The target is PRELI domain-containing protein 2-like isoform X1 from Ptychodera flava.

Target sequence: MAIDVCISHVFKHPVELIVTTHLNKYPNEKEKMVRSVETVEQSIDDSTGVVYLKRIATCANIFPSILRQFRVMQISDILLEEEAWIDHNQRMMKIRSRNITWSNYAKGWEESVFKPHKHNCDWTMIEQKGGVNFCSLGPFSKILEVFTRGFVERAVKKSLRVMDELLEEKVKGQ

Starting minibinder: MMALKFIHEALRFTIVLAPLLRKLQKSKKNKDDKKIKRIRKEFREAFKFFGIPDEDFEDFMKEVFKN

Predicted structure:
Amino acid sequence: MAIDVCISHVFKHPVELIVTTHLNKYPNEKEKMVRSVETVEQSIDDSTGVVYLKRIATCANIFPSILRQFRVMQISDILLEEEAWIDHNQRMMKIRSRNITWSNYAKGWEESVFKPHKHNCDWTMIEQKGGVNFCSLGPFSKILEVFTRGFVERAVKKSLRVMDELLEEKVKGQ
Amino acid sequence: MMALKFIHEALRFTIVLAPLLRKLQKSKKNKDDKKIKRIRKEFREAFKFFGIPDEDFEDFMKEVFKN
């Protein structure tokens, strides 16, 4: 069973500000579930100048006790992986994210592309794709897909609002 | 990690619902109405925890009991 979401958004800020805000946004008070983010690889492509970063996020896995009846809900931390390609010459960033924790049960993924807005080079367009592929869900796959899709769409919209707020805070401080 | 939060939350939601659905399927097969009522409460608490409105919970339960 697979869930795919595709969302576009416009940030009224230049790509360069989006990139630095994204790379430096954790820890932040708006996303307390993200405990830490660590860069574990970085390199530069000699021919293009594209910067590659691989980062590992450690996220809290907290449930109320009534919901912790199964062992998989009792894991304290979830590890997520992000890869980023930053092209300063083309003024673009691409990111891919996936879960490390629980990859035997479900494979979550994201791909996001940031580029200058077609009509205003001081604005940034993001095209964001993401999904979840569930392992061994049997007859419940369709029901879970329907209700998880709506949840994912709402969560992505909230994440975009948080980014807008962080960008506004950064601009005010300058 | 723009969408990283939705990956994390979608996984958490799924990890809660999948075993509850299996538990419900077994109880429906056994026609154990007392256990079905208890499992419905567990779904209710899960949807509440993830901030999902009451009408969406009712729609979900209606879909689950169709087949």
């Amino acid at each position: 069973m697979a869930i795919d979401v595709c969302i576009s958004h416009v940030f009224k800020h230049p790509v360069e500000l989006i990139v630095t805000t994204h790379l430096n946004k954790y820890p932040n008070e708006k996303e307390k579930m993200v405990r830490s983010v660590e860069t574990v690889e970085q390199s530069i492509d000699d021919s293009t100048g594209v910067v590659y970063l691989k980062r590992i996020a450690t996220c809290a896995n907290i449930f109320p006790s009534i919901l912790r009846q199964f062992r998989v809900m009792q894991i304290s931390d979830i590890l997520l992986e992000e890869e980023a390609w930053i092209d300063h010459n083309q003024r673009m960033m691409k990111i891919r994210s996936r879960n490390i924790t629980w990859s035997n049960y479900a494979k979550g993924w994201e791909e996001s592309v940031f580029k200058p807005h077609k009509h205003n080079c001081d604005w940034t367009m993001i095209e964001q794709k993401g999904g979840v592929n569930f392992c061994s869900l049997g007859p419940f796959s369709k029901i879970l897909e329907v209700f998880t899709r709506g949840f994912v769409e709402r969560a992505v919209k909230k994440s975009l609002r948080v980014m807008d707020e962080l960008l506004e805070e950064k601009v005010k401080g300058q | 990690m723009m969408a990283l939060k939705f990956i994390h939350e979608a996984l958490r939601f799924t990890i809660v619902l999948a075993p509850l659905l299996r538990k419900l399927q077994k109880s429906k097969k056994n026609k154990d109405d007392k256990k079905i009522k208890r499992i419905r409460k567990e779904f209710r608490e899960a949807f509440k925890f993830f901030g999902i409105p009451d009408e969406d919970f009712e729609d979900f339960m209606k879909e689950v009991f169709k087949n």

All structures and binding effects described here come from computation rather than measurement.

Trial 1 looks at p.Glu9Ile + p.Ala10Glu. The prediction is reduced binding relative to the parent, meaning the best design so far, and the pair is dropped. In the parent, binder Glu9 rests on target Phe151, while binder Ala10 grazes target Val132, Thr148, Phe151 and Val152. A carboxylate probably suits that tight, mostly nonpolar spot poorly, but the variant cannot be placed reliably, so its contacts are unknown.

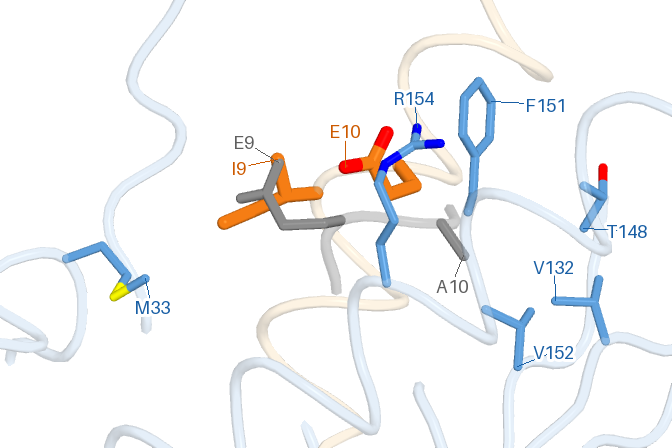
The p.Glu9Ile + p.Ala10Glu sites near target Phe151 and Val152, with old side chains gray, new ones orange and target residues blue. Only one of the repeated predictions is pictured each time, with dashes for its possible hydrogen bonds; some don't hold up in repeat predictions, and the text doesn't count them.

Once p.Ile52Val is introduced in trial 2, the predicted interaction is essentially unaltered, and the parent stays. This binder loop residue lies against target Phe151 before and after, so isoleucine's extra carbon appears dispensable.

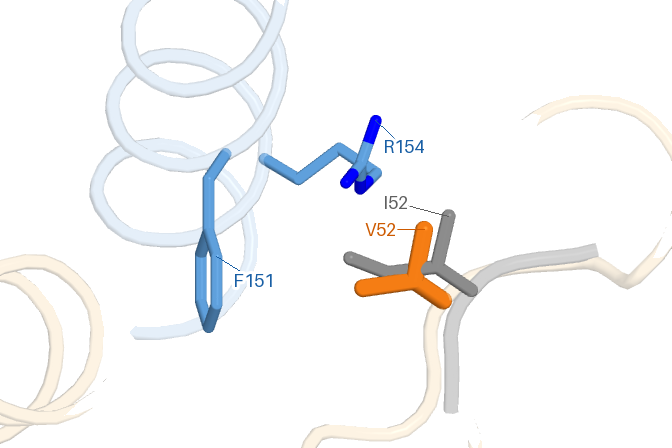
The p.Ile52Val change beside target Phe151 and Arg154.

In trial 3, computed binding by the p.Ala3Val + p.Phe6Ser variant resembles that of the parent, which is retained. In binder helix 1, Val3 adds a contact with target Val156. Binder Ser6 gives up the ring's contacts with target Gly130 and Val152 but hydrogen-bonds to the target backbone at Ala155 and Val156. Gains and losses may cancel.

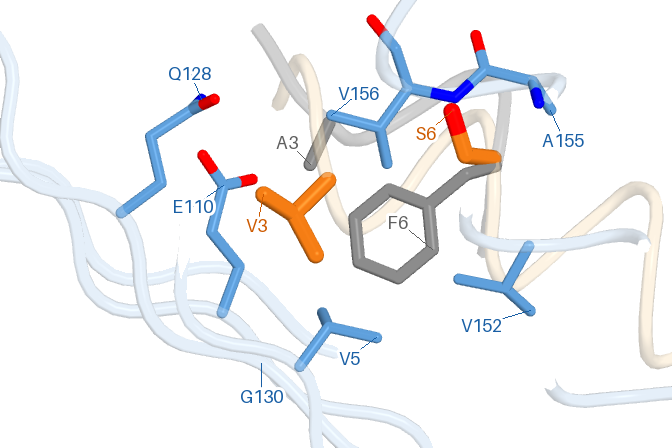
The p.Ala3Val + p.Phe6Ser changes with target Glu110, Gln128, Ala155 and Val156.

When p.Leu11Ile is applied in trial 4, binding is expected to strengthen, and this variant becomes the parent. The helix 1 side chain keeps target Ala106 but leaves target Asn99 and Trp102 for Val132. Elsewhere, binder Lys5 gains a salt bridge to target Glu31. Leucine and isoleucine are isomers, so the benefit probably comes from shape: branching nearer the backbone may fit these target strands better.

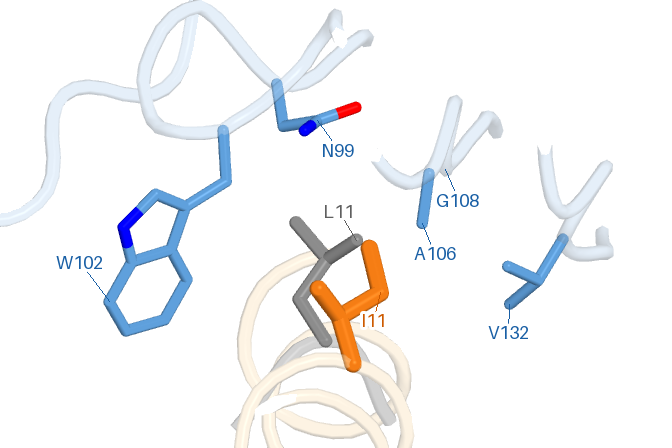
The p.Leu11Ile change among target Asn99, Trp102, Ala106 and Val132.

For predicted binding, p.Lys5Pro + p.Arg12Met in trial 5 is severely detrimental, and it is discarded. Binder Pro5 loses the salt bridge to target Glu31. Binder Met12 still lies along target Asn61 and Ile62, but without arginine's hydrogen bonds to them. Proline also lacks the amide hydrogen that helices use for internal bonding, so either change could be responsible.

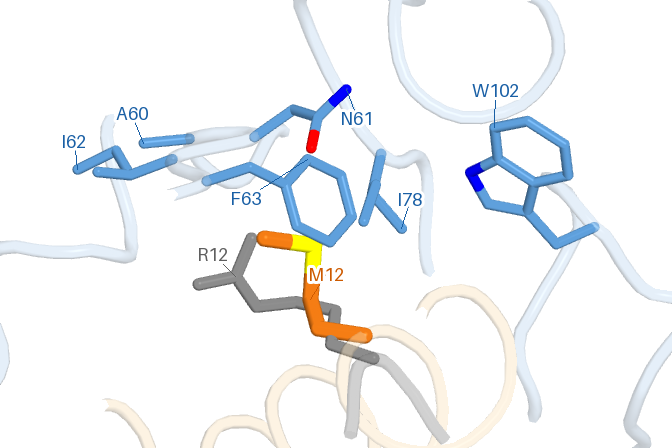
The p.Arg12Met change near target Asn61, Ile62, Phe63 and Ile78.

Trial 6 examines p.Pro19Leu + p.Ala46Val. The prediction is enhanced binding, and both changes carry forward. Binder Pro19 touches only target Phe70, whereas leucine also reaches target Val72 and Met73. Binder position 46, in helix 2, stays on target Leu67, and binder Asp56 gains a salt bridge to target Arg154. Wider nonpolar coverage and a more regular helix 1 are plausible reasons, though neither change is tested alone.

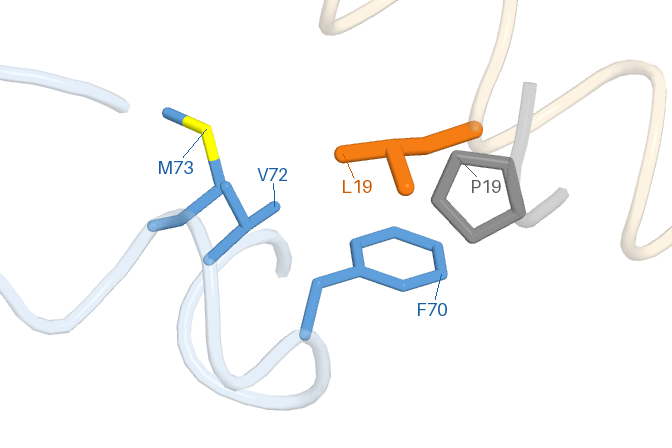
The p.Pro19Leu change beside target Phe70, Val72 and Met73.

Once p.Phe6Ser + p.Leu21Gln is introduced in trial 7, the modelled interaction weakens, so the parent stands. Binder Ser6 again trades aromatic packing for hydrogen bonds to the target backbone. Binder Gln21 keeps target Leu144 but loses target Leu137 and Phe140, an oily patch ill suited to an amide. Trial 3 hints that the serine is tolerable, but its companion valine may have compensated there.

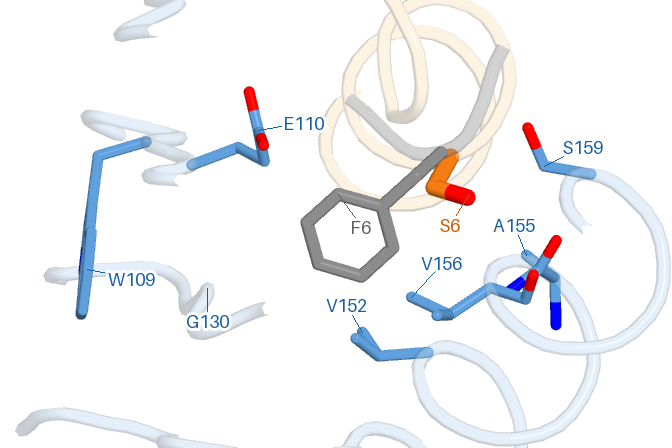
The p.Phe6Ser change with target Gly130, Val152, Ala155 and Val156.

In trial 8, predicted binding by the p.Met2Asn + p.Val64Asn variant is close to the parent's, and neither change is kept. Binder Asn2 exchanges contacts with target residues including Phe114, Ile126 and Met163 for a backbone hydrogen bond to target Glu110. In binder helix 3, Asn64 leaves target Phe140 and only brushes target Ile143. The contacts do not readily explain why so much lost packing costs so little.

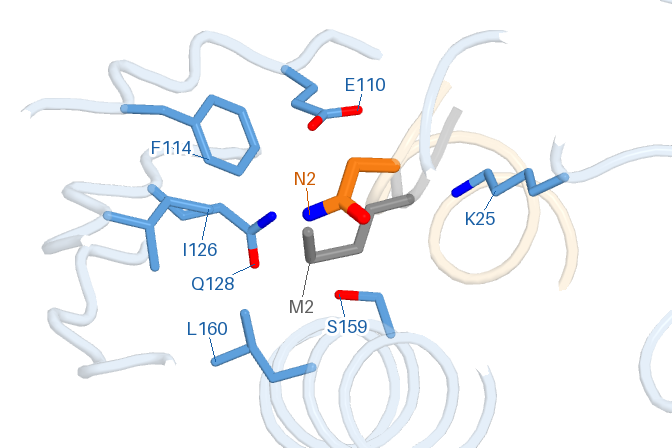
The p.Met2Asn change near target Glu110, Phe114 and Ile126.

When p.Ala3Ser + p.Ile7Phe + p.Ile15Leu is applied in trial 9, computed binding strengthens, giving a new parent. Binder Ser3 hydrogen-bonds to target Gln128 and Ser159. Binder Phe7 leaves the target surface around Ser97 and Trp109 for one that includes Gly130, Gly131, Val152 and Val156, where the glycines probably leave room for a ring. Binder Leu15 keeps target Trp102 and adds target Tyr105 and Phe134. The credit belongs to the set.

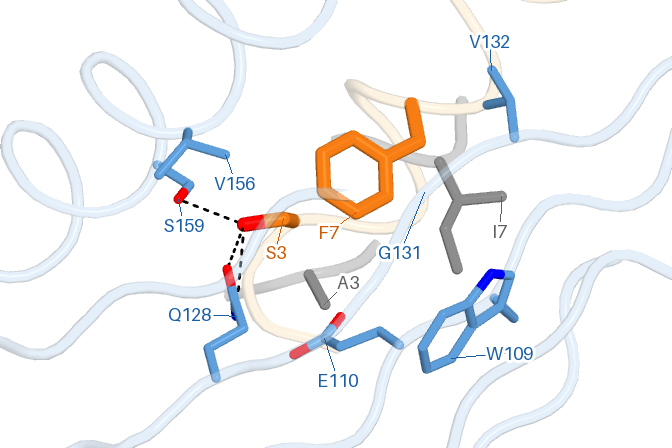
The p.Ala3Ser + p.Ile7Phe changes with target Gln128, Gly131, Val156 and Ser159.

For modelled binding, p.Val16Leu + p.Glu63Leu in trial 10 is beneficial, and both changes join the parent. Binder position 16 shifts from target Phe63 and Met73 to target Leu67 and Phe70. In helix 3, binder position 63 moves from target Ile143 to Phe147. A longer reach at the first site and removal of a charge from nonpolar surroundings at the second could each help.

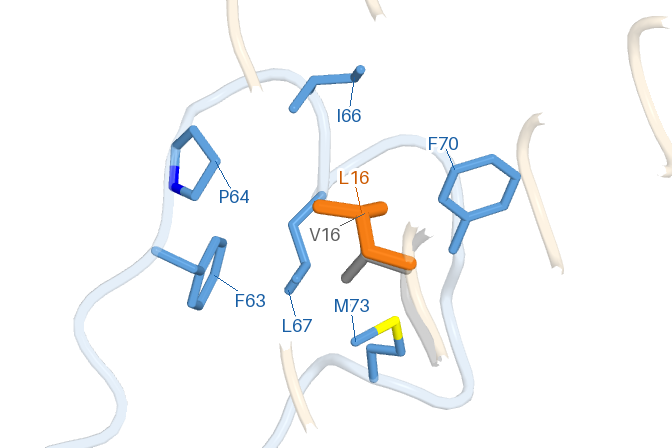
The p.Val16Leu change among target Phe63, Leu67, Phe70 and Met73.

Trial 11 tests p.Leu4Pro + p.Ala18Met. The prediction is reduced binding, so the parent remains. Binder Leu4 lies against target Leu80, Ser97, Arg98, Gly108 and Trp109, and its backbone hydrogen-bonds to target Glu110. Proline loses that bond and sits by target Tyr26, Ala57 and Leu80, while binder Met1 also relocates. Binder Met18 fits against target Leu137 and Leu144, which alanine only skims, but any benefit seems outweighed.

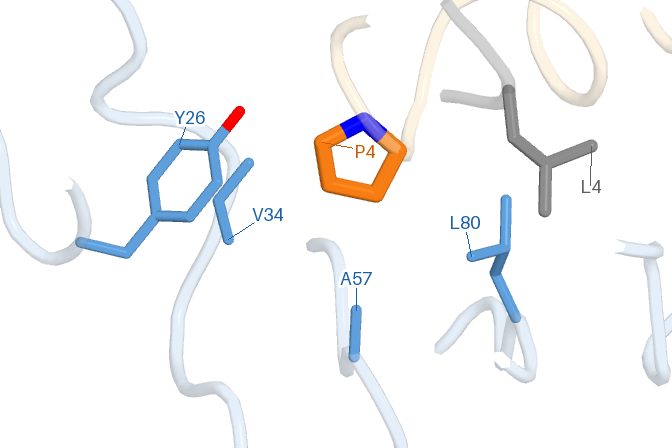
The p.Leu4Pro change near target Tyr26, Ala57 and Leu80, with the old binder laid onto the new pose.

Once p.Leu4Pro is introduced alone in trial 12, the predicted interaction again weakens, and the change is rejected. Binder Pro4 now touches target Tyr26 and Val34, having lost both leucine's strand contacts and the bond to target Glu110. Proline is therefore enough to do harm, probably because it can neither donate a backbone hydrogen bond nor fill leucine's space.

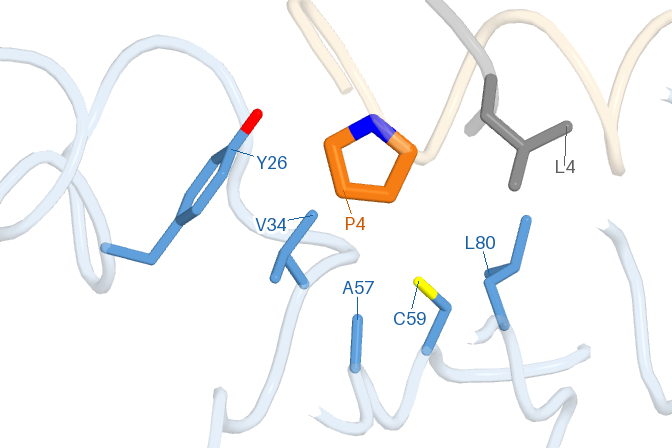
The p.Leu4Pro change near target Tyr26 and Val34, with the old binder superimposed on the new pose.

In trial 13, computed binding by the p.Glu9Ala + p.Leu21Val + p.Asp56Thr variant trails that of the parent, which is kept. Binder Ala9 still meets target Phe151, and binder Val21 swaps target Leu144 for Pro139. Binder Thr56 touches target Phe147 but forfeits the salt bridge to target Arg154. The shorter hydrophobe or the missing charge could matter, as could reduced packing by binder Phe7.

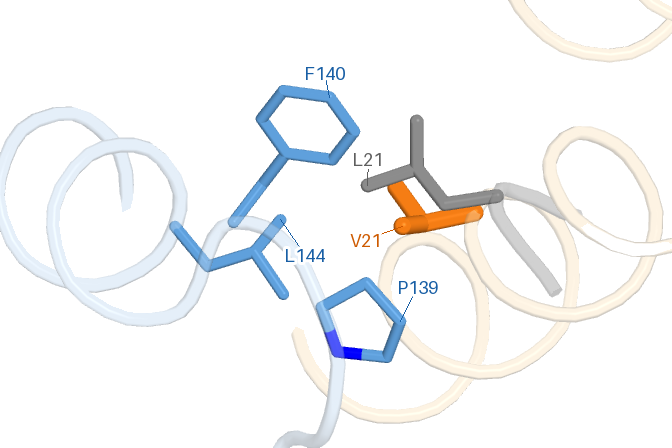
The p.Leu21Val change beside target Pro139, Phe140 and Leu144.

When p.His8Lys + p.Arg12Ser is applied in trial 14, binding is expected to weaken, and the pair is set aside. Binder Ser12 loses arginine's hydrogen bonds to target Asn61 and the Ile62 backbone. Binder Lys8 bonds to target Asn61 and the Ala60 backbone, but abandons histidine's contacts with target Leu80, Asn99 and Trp102. Reaching this loop from another position apparently does not repay the losses.

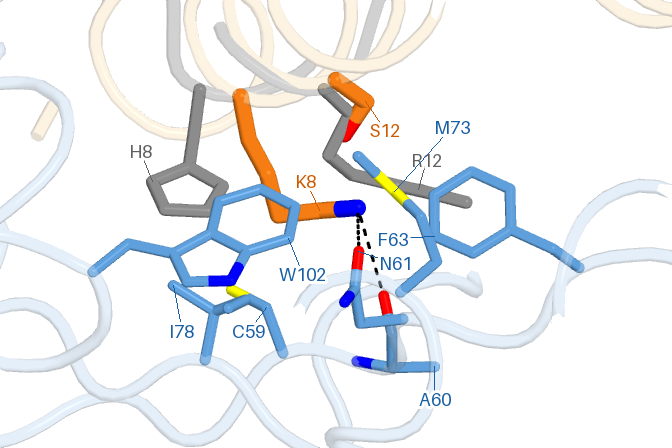
The p.His8Lys + p.Arg12Ser changes with target Ala60, Asn61, Ile78 and Trp102.

For predicted binding, p.Ala10Val + p.Ile11Val in trial 15 is strongly detrimental, and the parent is unchanged. Binder Val10 adds target Val152 to its contact with target Phe151. Binder Val11 loses target Ala106, Val132 and Phe134 and touches target Trp102 instead, while binder Ser3 loses its backbone bond to target Glu110. Extra bulk at one position and a gap at the next may unseat helix 1.

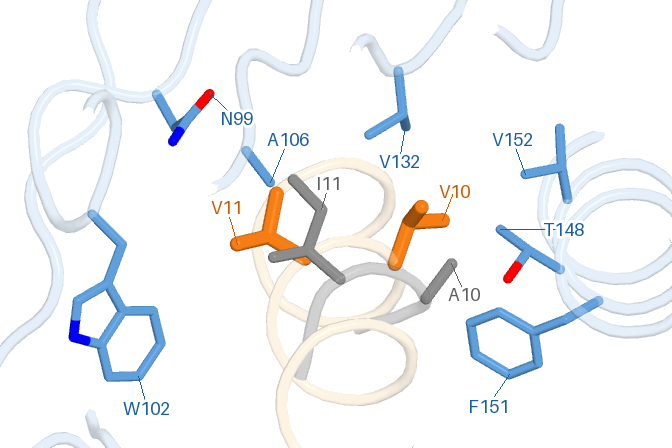
The p.Ala10Val + p.Ile11Val changes among target Trp102, Ala106, Val132, Phe151 and Val152.

Trial 16 looks at p.Glu42Gln + p.Phe50His + p.Asp59Arg. The prediction is no appreciable effect on binding, and the changes are not adopted. Binder Gln42 keeps its hydrogen bond to target Gln69 and adds one to the target Ile66 backbone. Binder His50 and Arg59 stay on target Phe151 and Phe147, respectively. These positions in helices 2 and 3 seem to accept varied chemistry.

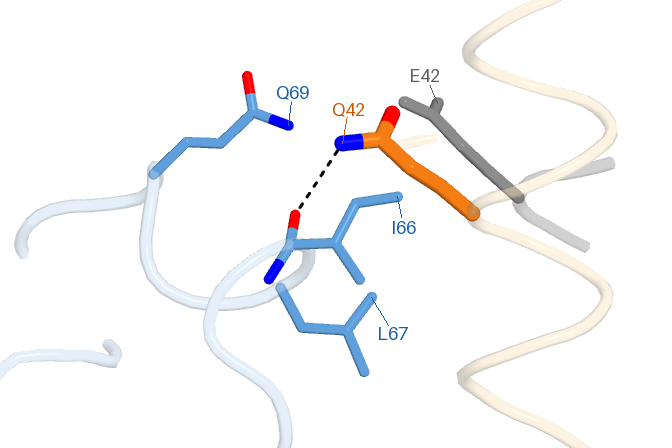
The p.Glu42Gln change beside target Ile66, Leu67 and Gln69.

The best design overall is the one from trial 10, predicted to bind far better than the start. It carries p.Ala3Ser + p.Ile7Phe + p.Leu11Ile + p.Ile15Leu + p.Val16Leu + p.Pro19Leu + p.Ala46Val + p.Glu63Leu.

Final sequence: MMSLKFFHEAIRFTLLLALLLRKLQKSKKNKDDKKIKRIRKEFREVFKFFGIPDEDFEDFMKLVFKN

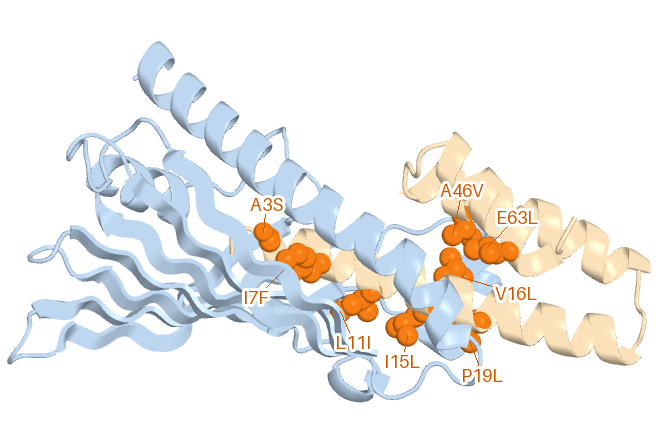
The whole final complex, with the target pale blue, the binder pale orange and side chains that differ from the start as orange spheres.

Against this target, the predictions favor a binder whose first helix carries most of the interface with closely fitted hydrophobic side chains. The clearest evidence, from single changes, supports binder Leu4 and Ile11 against the target's strands. Combined changes support a small residue at binder position 10, an aromatic ring at 7 over target Gly130 and Gly131, and leucines at binder positions 15, 16, 19, 21 and 63, facing nonpolar patches around target Trp102, Phe70, Phe140 and Phe147.

The predictions also favor keeping polar anchors around that packing: binder Ser3 with target Gln128 and Ser159, binder Lys5 with target Glu31, binder Arg12 with target Asn61 and Ile62, binder Asp56 with target Arg154, and the binder's N-terminal backbone with target Glu110. Binder positions 2, 42, 50, 52, 59 and 64 look more forgiving. The predictions disfavor proline at binder position 4 and, on evidence from combined changes only, proline at 5, bulk or charge at 10, a shorter side chain at 11, loss of arginine at 12, and a polar or shorter residue at 21.